# Nanobody mutations at the surface of a tetratricopeptide repeat protein

Target, a tetratricopeptide repeat protein from Oscillatoriophycideae (possibly a single domain of it): MAACNNAETLAPNDLNIKDSRGLVRALTGDNKGAIEDFQAFIQGTNNREAEERRQSWINDLENNQNPFTSEELDKLKKESESN

Starting binder, a nanobody (VHH) of 118 residues: QVQLQESGGGLVQAGGSLRLSCAASAAVFARYVLGWYRQAPGKERAAAAAAHGGGVVRAADSVKGRFTISRDNAKNTVYLQMNSLKPEDTAVYYCAAFSFGDTASLYWGQGTQVTVSS

In silico complex, binder last:
């Protein structure tokens, strides 16, 4: 019962689940799984900035590079503080 | 705005255990990926584990089998259970919240020191 409670989501909620799982996977070393999840997010989102950011992360992962370098983390932190 | 409260750090002997806690608001807990990073002296900050409210949890390969991340939805808290601690685990451990969706944002806690003596 509880293991399946998030299996059926509406399209926006499903995209948020894929995006979040992709992030967890990328942070913890599952590059292939992260790429799949971010690609699914890109196909469903209408937000160009969000799409471009995930594509940049995908490019890094495809080249076996960590997208969450100190520089990227600092950029994300500064953007959070600005908004 | 986004506030993360870490606790549970301290001094422990090698082979011992600690449990770190990170409490967040209900809104942050529901919408953000909560994770633990650590920064050892002279090293870059590195992810140790991450969790999402939809049931996705993972620990980094470097600590897999020794560290476990879990969530308590009633308390809006994530835990990092650290077992079989080694001196190499000595670091400041940070709770972090990544937003998802249209904005990608990152918020950090203040950090908690974990010191593992041999």
């Amino acid at each position: 019962m509880a293991a399946c409670n998030n299996a059926e989501t509406l399209a926006p909620n499903d995209l948020n689940i894929k995006d979040s799982r992709g992030l967890v996977r990328a942070l913890t070393g599952d590059n292939k799984g992260a790429i799949e999840d971010f690609q699914a997010f890109i196909q469903g989102t209408n937000n160009r900035e969000a799409e471009e950011r995930r594509q940049s992360w995908i490019n890094d992962l495809e080249n076996n590079q960590n997208p969450f370098t100190s520089e990227e983390l600092d950029k994300l932190k500064k953007e959070s503080e600005s908004n | 705005q986004v506030q993360l409260q870490e606790s549970g750090g301290g001094l422990v002997q090698a082979g011992g255990s600690l449990r770190l806690s990170c409490a967040a608001s209900a809104a942050v807990f529901a919408r953000y990926v909560l994770g633990w990073y650590r920064q050892a002296p002279g090293k870059e900050r590195a992810a140790a584990a991450a969790a999402h409210g939809g049931g996705v949890v993972r620990a980094a390969d470097s600590v897999k089998g020794r560290f476990t991340i879990s969530r308590d939805n009633a308390k809006n808290t994530v835990y990092l259970q650290m077992n079989s601690l080694k001196p190499e685990d000595t670091a400041v451990y940070y709770c972090a919240a990544f937003s998802f969706g249209d904005t990608a944002s990152l918020y950090w806690g203040q950090g908690t020191q974990v010191t593992v003596s041999s």

The site was mostly helical. Target residues Asp19 to Thr28 presented a hydrophobic patch (Leu23, Val24, Leu27) with polar edges, met by the binder's CDR loops and framework. CDR3 also reached target Arg53 and Arg54 and a helix carrying Leu73, Leu76 and Ser80. Numbering is sequential along each chain, rather than by an antibody scheme.

All structures were predicted, and every outcome came from scoring those models, not from measurement. Each candidate was compared with the working design, the best one up to that point.

## 1. His52 to Thr and Ser105 to Arg

In the binder, CDR2 His52 had packed against and hydrogen-bonded to target Ser20, while CDR3 Ser105 only grazed target Leu76 and Ser80. The pair of mutations was computed to be favorable and entered the working design.

Thr52 lay against target Ser20 and Val24, and Arg105 reached Ser80 and Asn83. Binder Val56 lost target Val24, and binder Ala104 lost Trp57 and its backbone hydrogen bond to Arg53. Either new side chain may have fitted better; their contributions could not be separated.

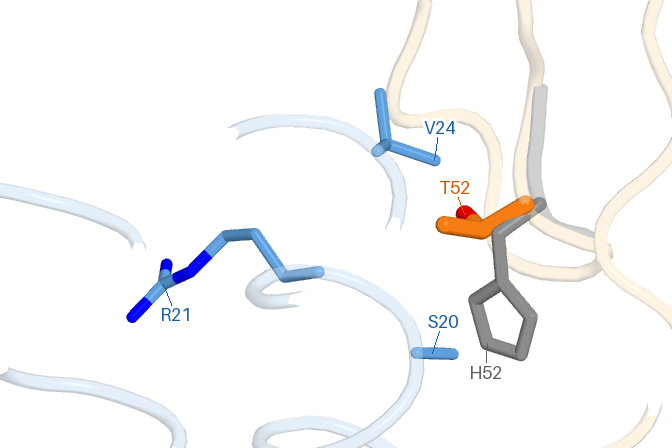
His52 to Thr near target Ser20, Arg21 and Val24, with the old side chain gray, the new one orange and target residues blue. Here and below, any dashes link polar atoms that lie close in one sampled model; the description keeps to bonds found in a majority of the models.

## 2. Leu106 to Ala

Binder Leu106, in CDR3, had rested on target Leu73 and Leu76, with a backbone hydrogen bond to Ser80. The calculation disfavored alanine, and leucine stayed.

Ala106 kept Leu76 and the hydrogen bond but fell short of Leu73. Although binder Tyr37 picked up that residue, the shorter side chain probably left the hydrophobic surface less well covered.

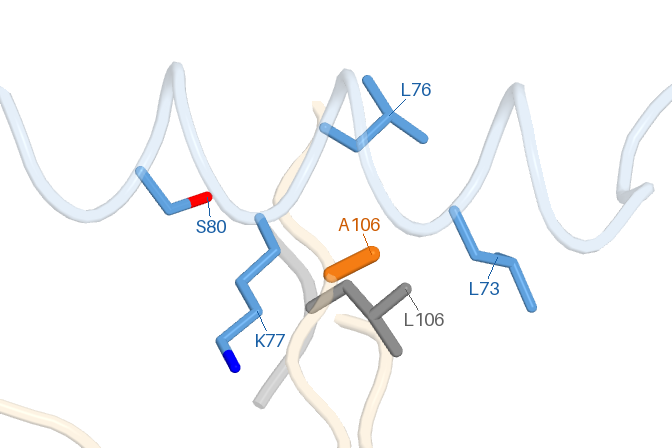
Leu106 to Ala beside target Leu73, Leu76, Lys77 and Ser80.

## 3. Phe100 to Thr

The ring of binder Phe100, in CDR3, had lain across target Asn16, Asp19 and Ser20. This candidate was superior by the score and became the working design.

Thr100 touched target Asp19 and Leu23 and hydrogen-bonded to Ser20, while binder Asp102 gained a hydrogen bond to target Thr45. A small side chain bearing both hydroxyl and methyl groups plausibly suited this border between polar and hydrophobic surface.

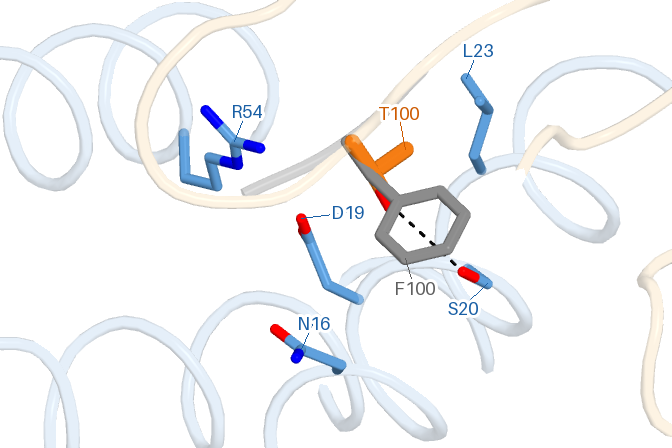
Phe100 to Thr among target Asn16, Asp19, Ser20, Leu23 and Arg54.

## 4. Leu106 to Val

Valine shortened the binder side chain that spanned target Leu73 and Leu76. The score was essentially unchanged, and the working design kept leucine.

Val106 contacted target Leu76 and Lys77, without the backbone hydrogen bond to Ser80. Binder Phe98 shifted from target Trp57, Phe68 and Leu76 toward Leu27 and Leu73. The repacked interface appeared to be a comparable alternative in this background.

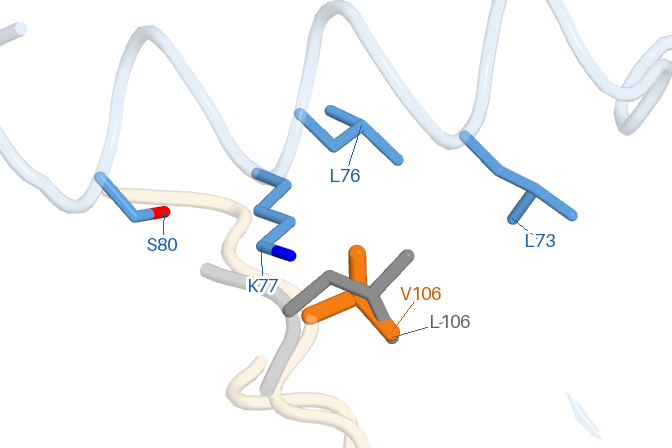
Leu106 to Val with target Leu73, Leu76, Lys77 and Ser80.

## 5. Val56 to Ala

In CDR2, binder Val56 had leaned on target Arg21. Its truncation was computed to be unfavorable and was not retained.

Ala56 made no consistent contact with the target. A lone methyl group was probably too short to reach the arginine, whose aliphatic stem offers a packing surface.

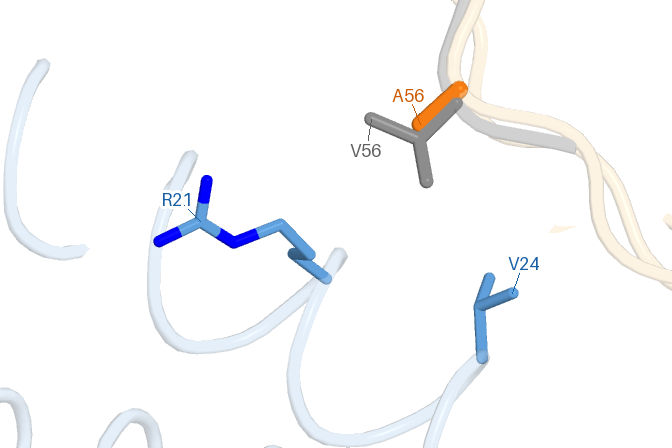
Val56 to Ala near target Arg21 and Val24.

## 6. Thr100 to Leu

Binder Thr100 had supplied a hydrogen bond to target Ser20 and packing against Asp19 and Leu23. Leucine was strongly disfavored by the calculation, so threonine remained.

No reliable binding pose was predicted, leaving no contacts to interpret. Neither bulk nor the missing hydroxyl was a sufficient explanation, since phenylalanine had been accommodated here. Side-chain shape may have mattered.

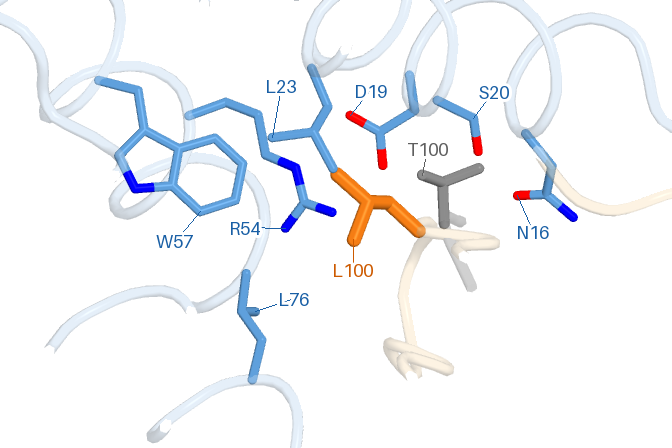
Thr100 to Leu with target Asp19, Ser20, Leu23, Arg54 and their neighbors.

## 7. Leu106 to His

An imidazole ring replaced the binder leucine that lay against target Leu73 and Leu76. By the score, the candidate was far inferior, and it was dropped.

The prediction did not settle on a trustworthy complex. A flat, polar ring may have been a poor match for two aliphatic side chains, though no contacts were available to confirm this.

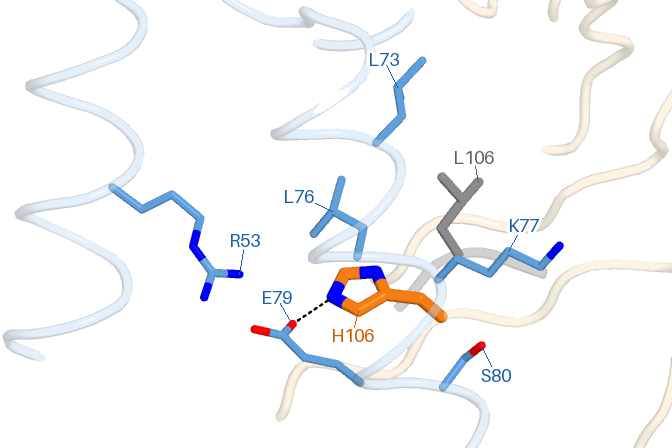
Leu106 to His with target Leu73, Leu76, Lys77, Ser80 and surrounding residues.

## 8. Phe98 to Ile and Arg105 to Thr

Within CDR3, binder Phe98 had nestled among target Leu23, Trp57, Phe68 and Leu76, and Arg105 had touched target Asn83. Together the mutations were computed to be roughly neutral, and neither was adopted.

Ile98 retained only Leu23, and Thr105 contacted Ser80. The wider reach of the phenyl ring may have been dispensable, or one mutation may have offset the other.

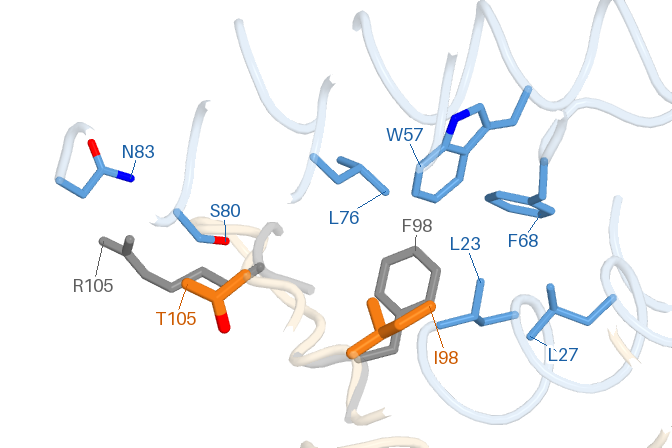
Phe98 to Ile and Arg105 to Thr, with target residues including Leu23, Trp57, Phe68, Ser80 and Asn83.

## 9. Leu106 to Met

Methionine put an unbranched hydrophobic chain where binder Leu106 had met target Leu73 and Leu76. The mutation was disfavored by the calculation and set aside.

Met106 preserved both contacts and the backbone hydrogen bond to Ser80, although binder Thr100 lost target Leu23. The local contacts did not explain the result; the more flexible chain may have fitted less snugly.

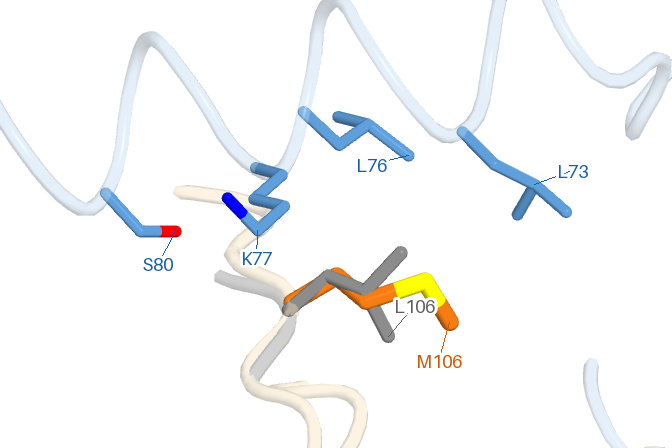
Leu106 to Met against target Leu73, Leu76, Lys77 and Ser80.

## 10. Thr52 to Pro

Binder Thr52 had packed against target Ser20 and Val24. Proline was computed to be highly unfavorable, and the working design stood.

Pro52 held only Val24. Nearby, binder Val56 lost target Arg21 and binder Arg58 lost target Arg25. Proline restricts the backbone and lacks an amide hydrogen, so it probably disturbed the way CDR2 sat on the helix.

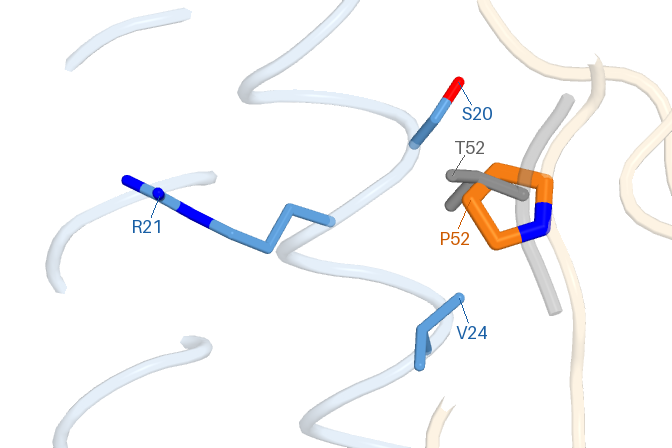
Thr52 to Pro beside target Ser20, Arg21 and Val24.

## 11. Val56 to Phe

Binder Val56, which touched only target Arg21, was enlarged to an aromatic residue. The calculation favored this candidate, making it the new working design.

Phe56 extended over target Arg21, Val24 and Arg25. Binder Arg58 moved from Val24 and Arg25 toward target Asp30, and binder Thr100 lost Leu23. Aromatic rings pack well against both arginine and valine, and the progression from alanine through valine to phenylalanine suggested that coverage mattered here.

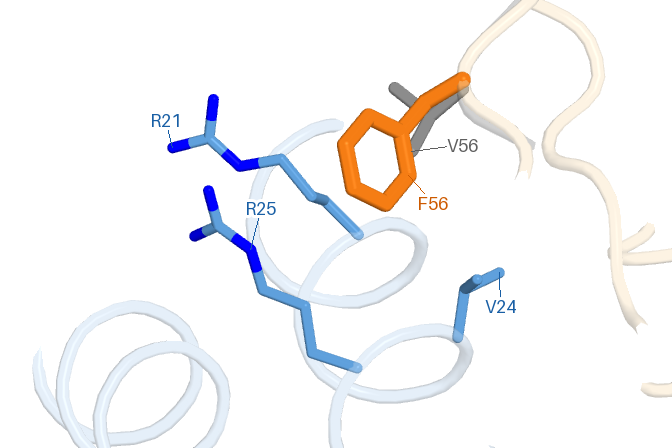
Val56 to Phe with target Arg21, Val24 and Arg25.

## 12. Leu106 to Ala

With Phe56 in place, the binder leucine contacting target Leu73 and Leu76 was again cut back to alanine. The result was inferior by the score and was not carried forward.

Ala106 kept Leu76 and the backbone hydrogen bond to Ser80. Binder Phe98 took up target Leu73 while releasing Trp57 and Phe68, an exchange that apparently did not make up for the missing leucine.

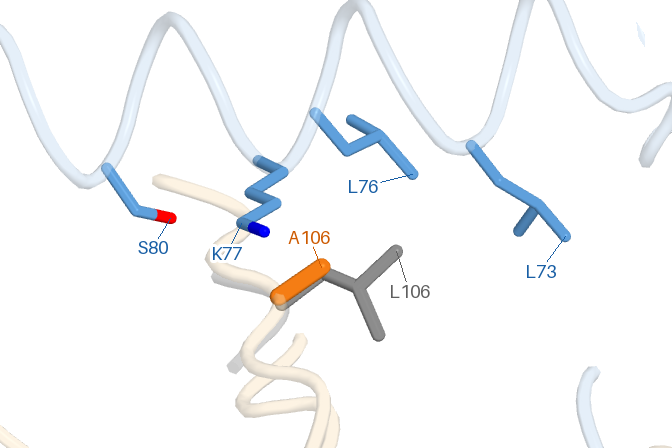
Leu106 to Ala in the Phe56 background, near target Leu73, Leu76, Lys77 and Ser80.

## 13. Leu106 to Ser

A small polar residue replaced binder Leu106 opposite target Leu73 and Leu76. This mutation was computed to be unfavorable, so leucine was retained.

Ser106 lost both leucines but hydrogen-bonded to the backbone of target Lys77 and kept its backbone bond to Ser80. Binder Arg45 formed a salt bridge with target Asp74, and binder Phe98 shifted toward Leu27 and Leu73. The added polar interactions seemingly counted for less than the lost hydrophobic packing.

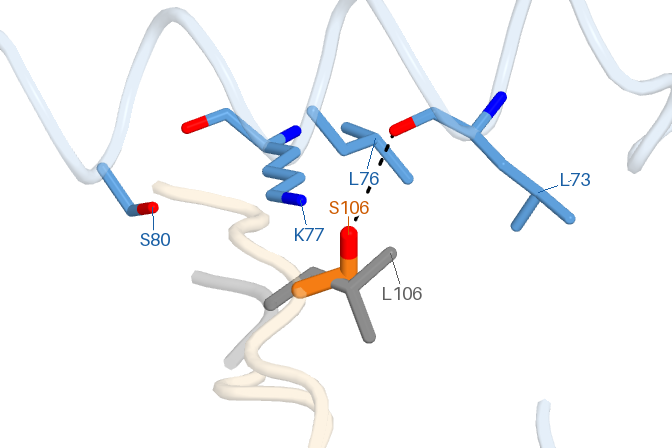
Leu106 to Ser alongside target Leu73, Leu76, Lys77 and Ser80.

## 14. Leu106 to Val

Valine was retested, now alongside Phe56, in place of the binder leucine bridging target Leu73 and Leu76. The calculation disfavored it, leaving the working design unchanged.

Val106 touched target Leu76 and Lys77 and kept the Ser80 hydrogen bond. Binder Phe98 traded Trp57 and Phe68 for Leu27 and Leu73, and binder Glu44 lost its hydrogen bond to the target Ser70 backbone. The contacts did not clearly explain the difference from candidate 4; tolerance of valine appeared to depend on the background.

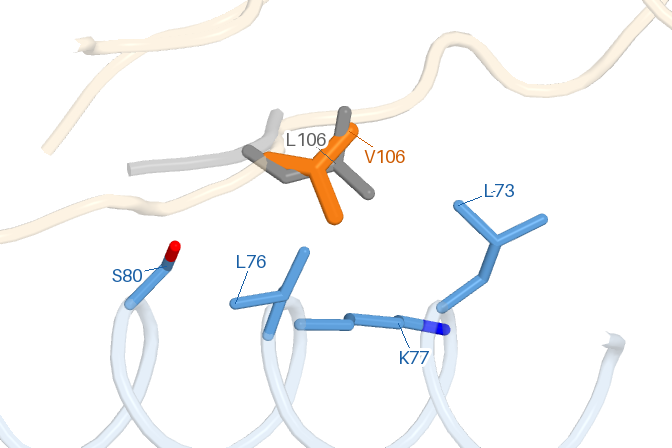
Leu106 to Val in the Phe56 background, with target Leu73, Leu76, Lys77 and Ser80.

## 15. Phe98 to Trp

Binder Phe98 had occupied the hydrophobic cluster of target Leu23, Trp57, Phe68 and Leu76. Tryptophan was about equivalent by the score and was not taken up.

Trp98 kept those partners and added Leu73. The cluster seemed to have room for a larger ring without rewarding it.

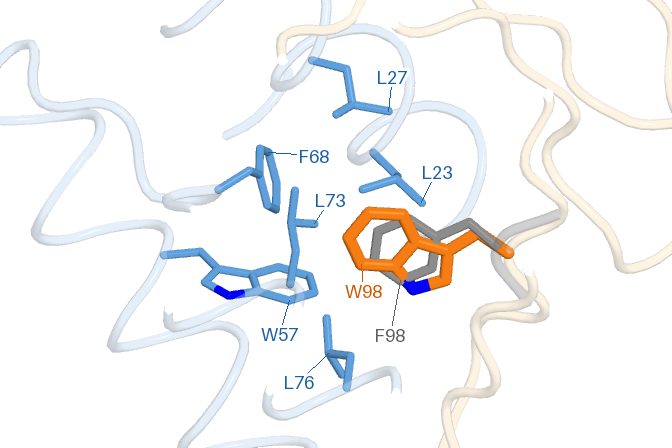
Phe98 to Trp among target Leu23, Leu27, Trp57, Phe68, Leu73 and Leu76.

## 16. Arg105 to Phe

Binder Arg105 had lain along target Ser80 and Asn83, at the end of the target chain. Phenylalanine proved inferior by the score and was discarded.

Phe105 contacted target Glu79 and Ser80, while binder Phe98 gained Leu27 but lost Trp57, Phe68 and Leu76. This polar, acidic stretch probably suited a polar or positive side chain better than a hydrophobic ring.

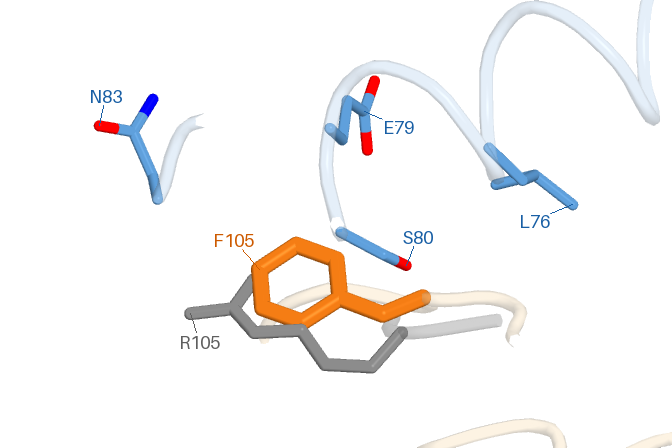
Arg105 to Phe near target Leu76, Glu79, Ser80 and Asn83.

## 17. Thr103 to Ser

Binder Thr103, in CDR3, had made no persistent contact with the target. The calculation was largely indifferent to serine, and threonine stayed.

Ser103 likewise had no stable partner, consistent with a conservative change away from the contact surface.

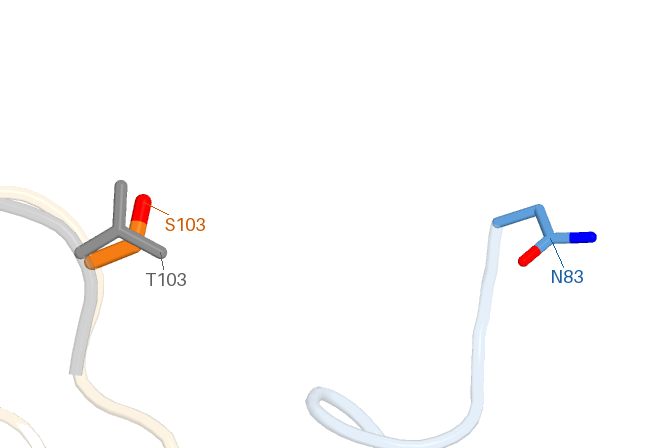
Thr103 to Ser, shown with target Asn83.

## 18. Gly53 to Pro and Phe98 to Ile

Binder Gly53, in CDR2, had lacked a regular target partner, whereas Phe98 had contacted target Leu23, Trp57, Phe68 and Leu76. The combination was computed to be unfavorable and was not kept.

Pro53 only brushed target Ser20, Ile98 retained Leu23 alone, and binder Leu106 gained target Lys77. Because Ile98 had appeared in a neutral pair in candidate 8, stiffening of CDR2 was a plausible cause, but neither mutation was tested alone.

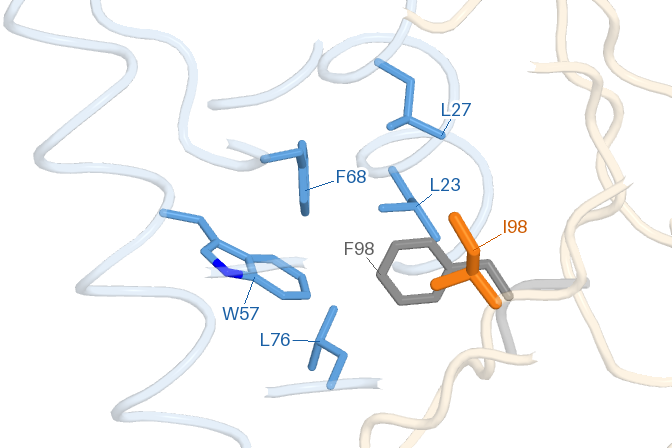
Phe98 to Ile with target Leu23, Leu27, Trp57, Phe68 and Leu76.

## Final design and target preferences

The best design was candidate 11, which carried His52 to Thr, Val56 to Phe, Phe100 to Thr and Ser105 to Arg. It was far superior to the starting nanobody by the score, and its interface was predicted with confidence.

Final sequence: QVQLQESGGGLVQAGGSLRLSCAASAAVFARYVLGWYRQAPGKERAAAAAATGGGFVRAADSVKGRFTISRDNAKNTVYLQMNSLKPEDTAVYYCAAFSTGDTARLYWGQGTQVTVSS

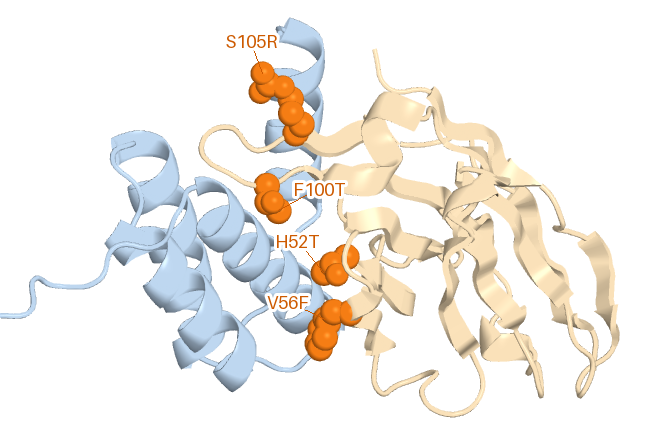
The whole final complex, with the target pale blue, the binder pale orange and side chains that differ from the start as orange spheres.

The predictions favored hydrophobic coverage of both main target helices. Binder Val33, Tyr37, Ala47 and Ala50 covered the patch of target Leu23, Val24 and Leu27, extended by an aromatic ring at binder position 56 over Arg21, Val24 and Arg25. On the other helix, binder Leu106 and Trp108 met target Leu73, and no replacement tested at 106 surpassed leucine. Between the helices, binder position 98 accepted phenylalanine or tryptophan about equally.

At the polar edges, the calculation favored threonine at binder position 100, beside target Ser20, although its hydrogen bond did not persist in the final model. Thr52 and Arg105 were favored as a pair. Hydrogen bonds from binder Arg58 to target Thr28, and from the binder Gly101 backbone to target Asp19 and Arg54, lasted from start to finish but were not probed by mutation.

The predictions argued most strongly against proline at binder position 52, leucine at 100 and histidine at 106. They also disfavored alanine at 56, phenylalanine at 105, and alanine, serine or methionine at 106, where valine was at best neutral.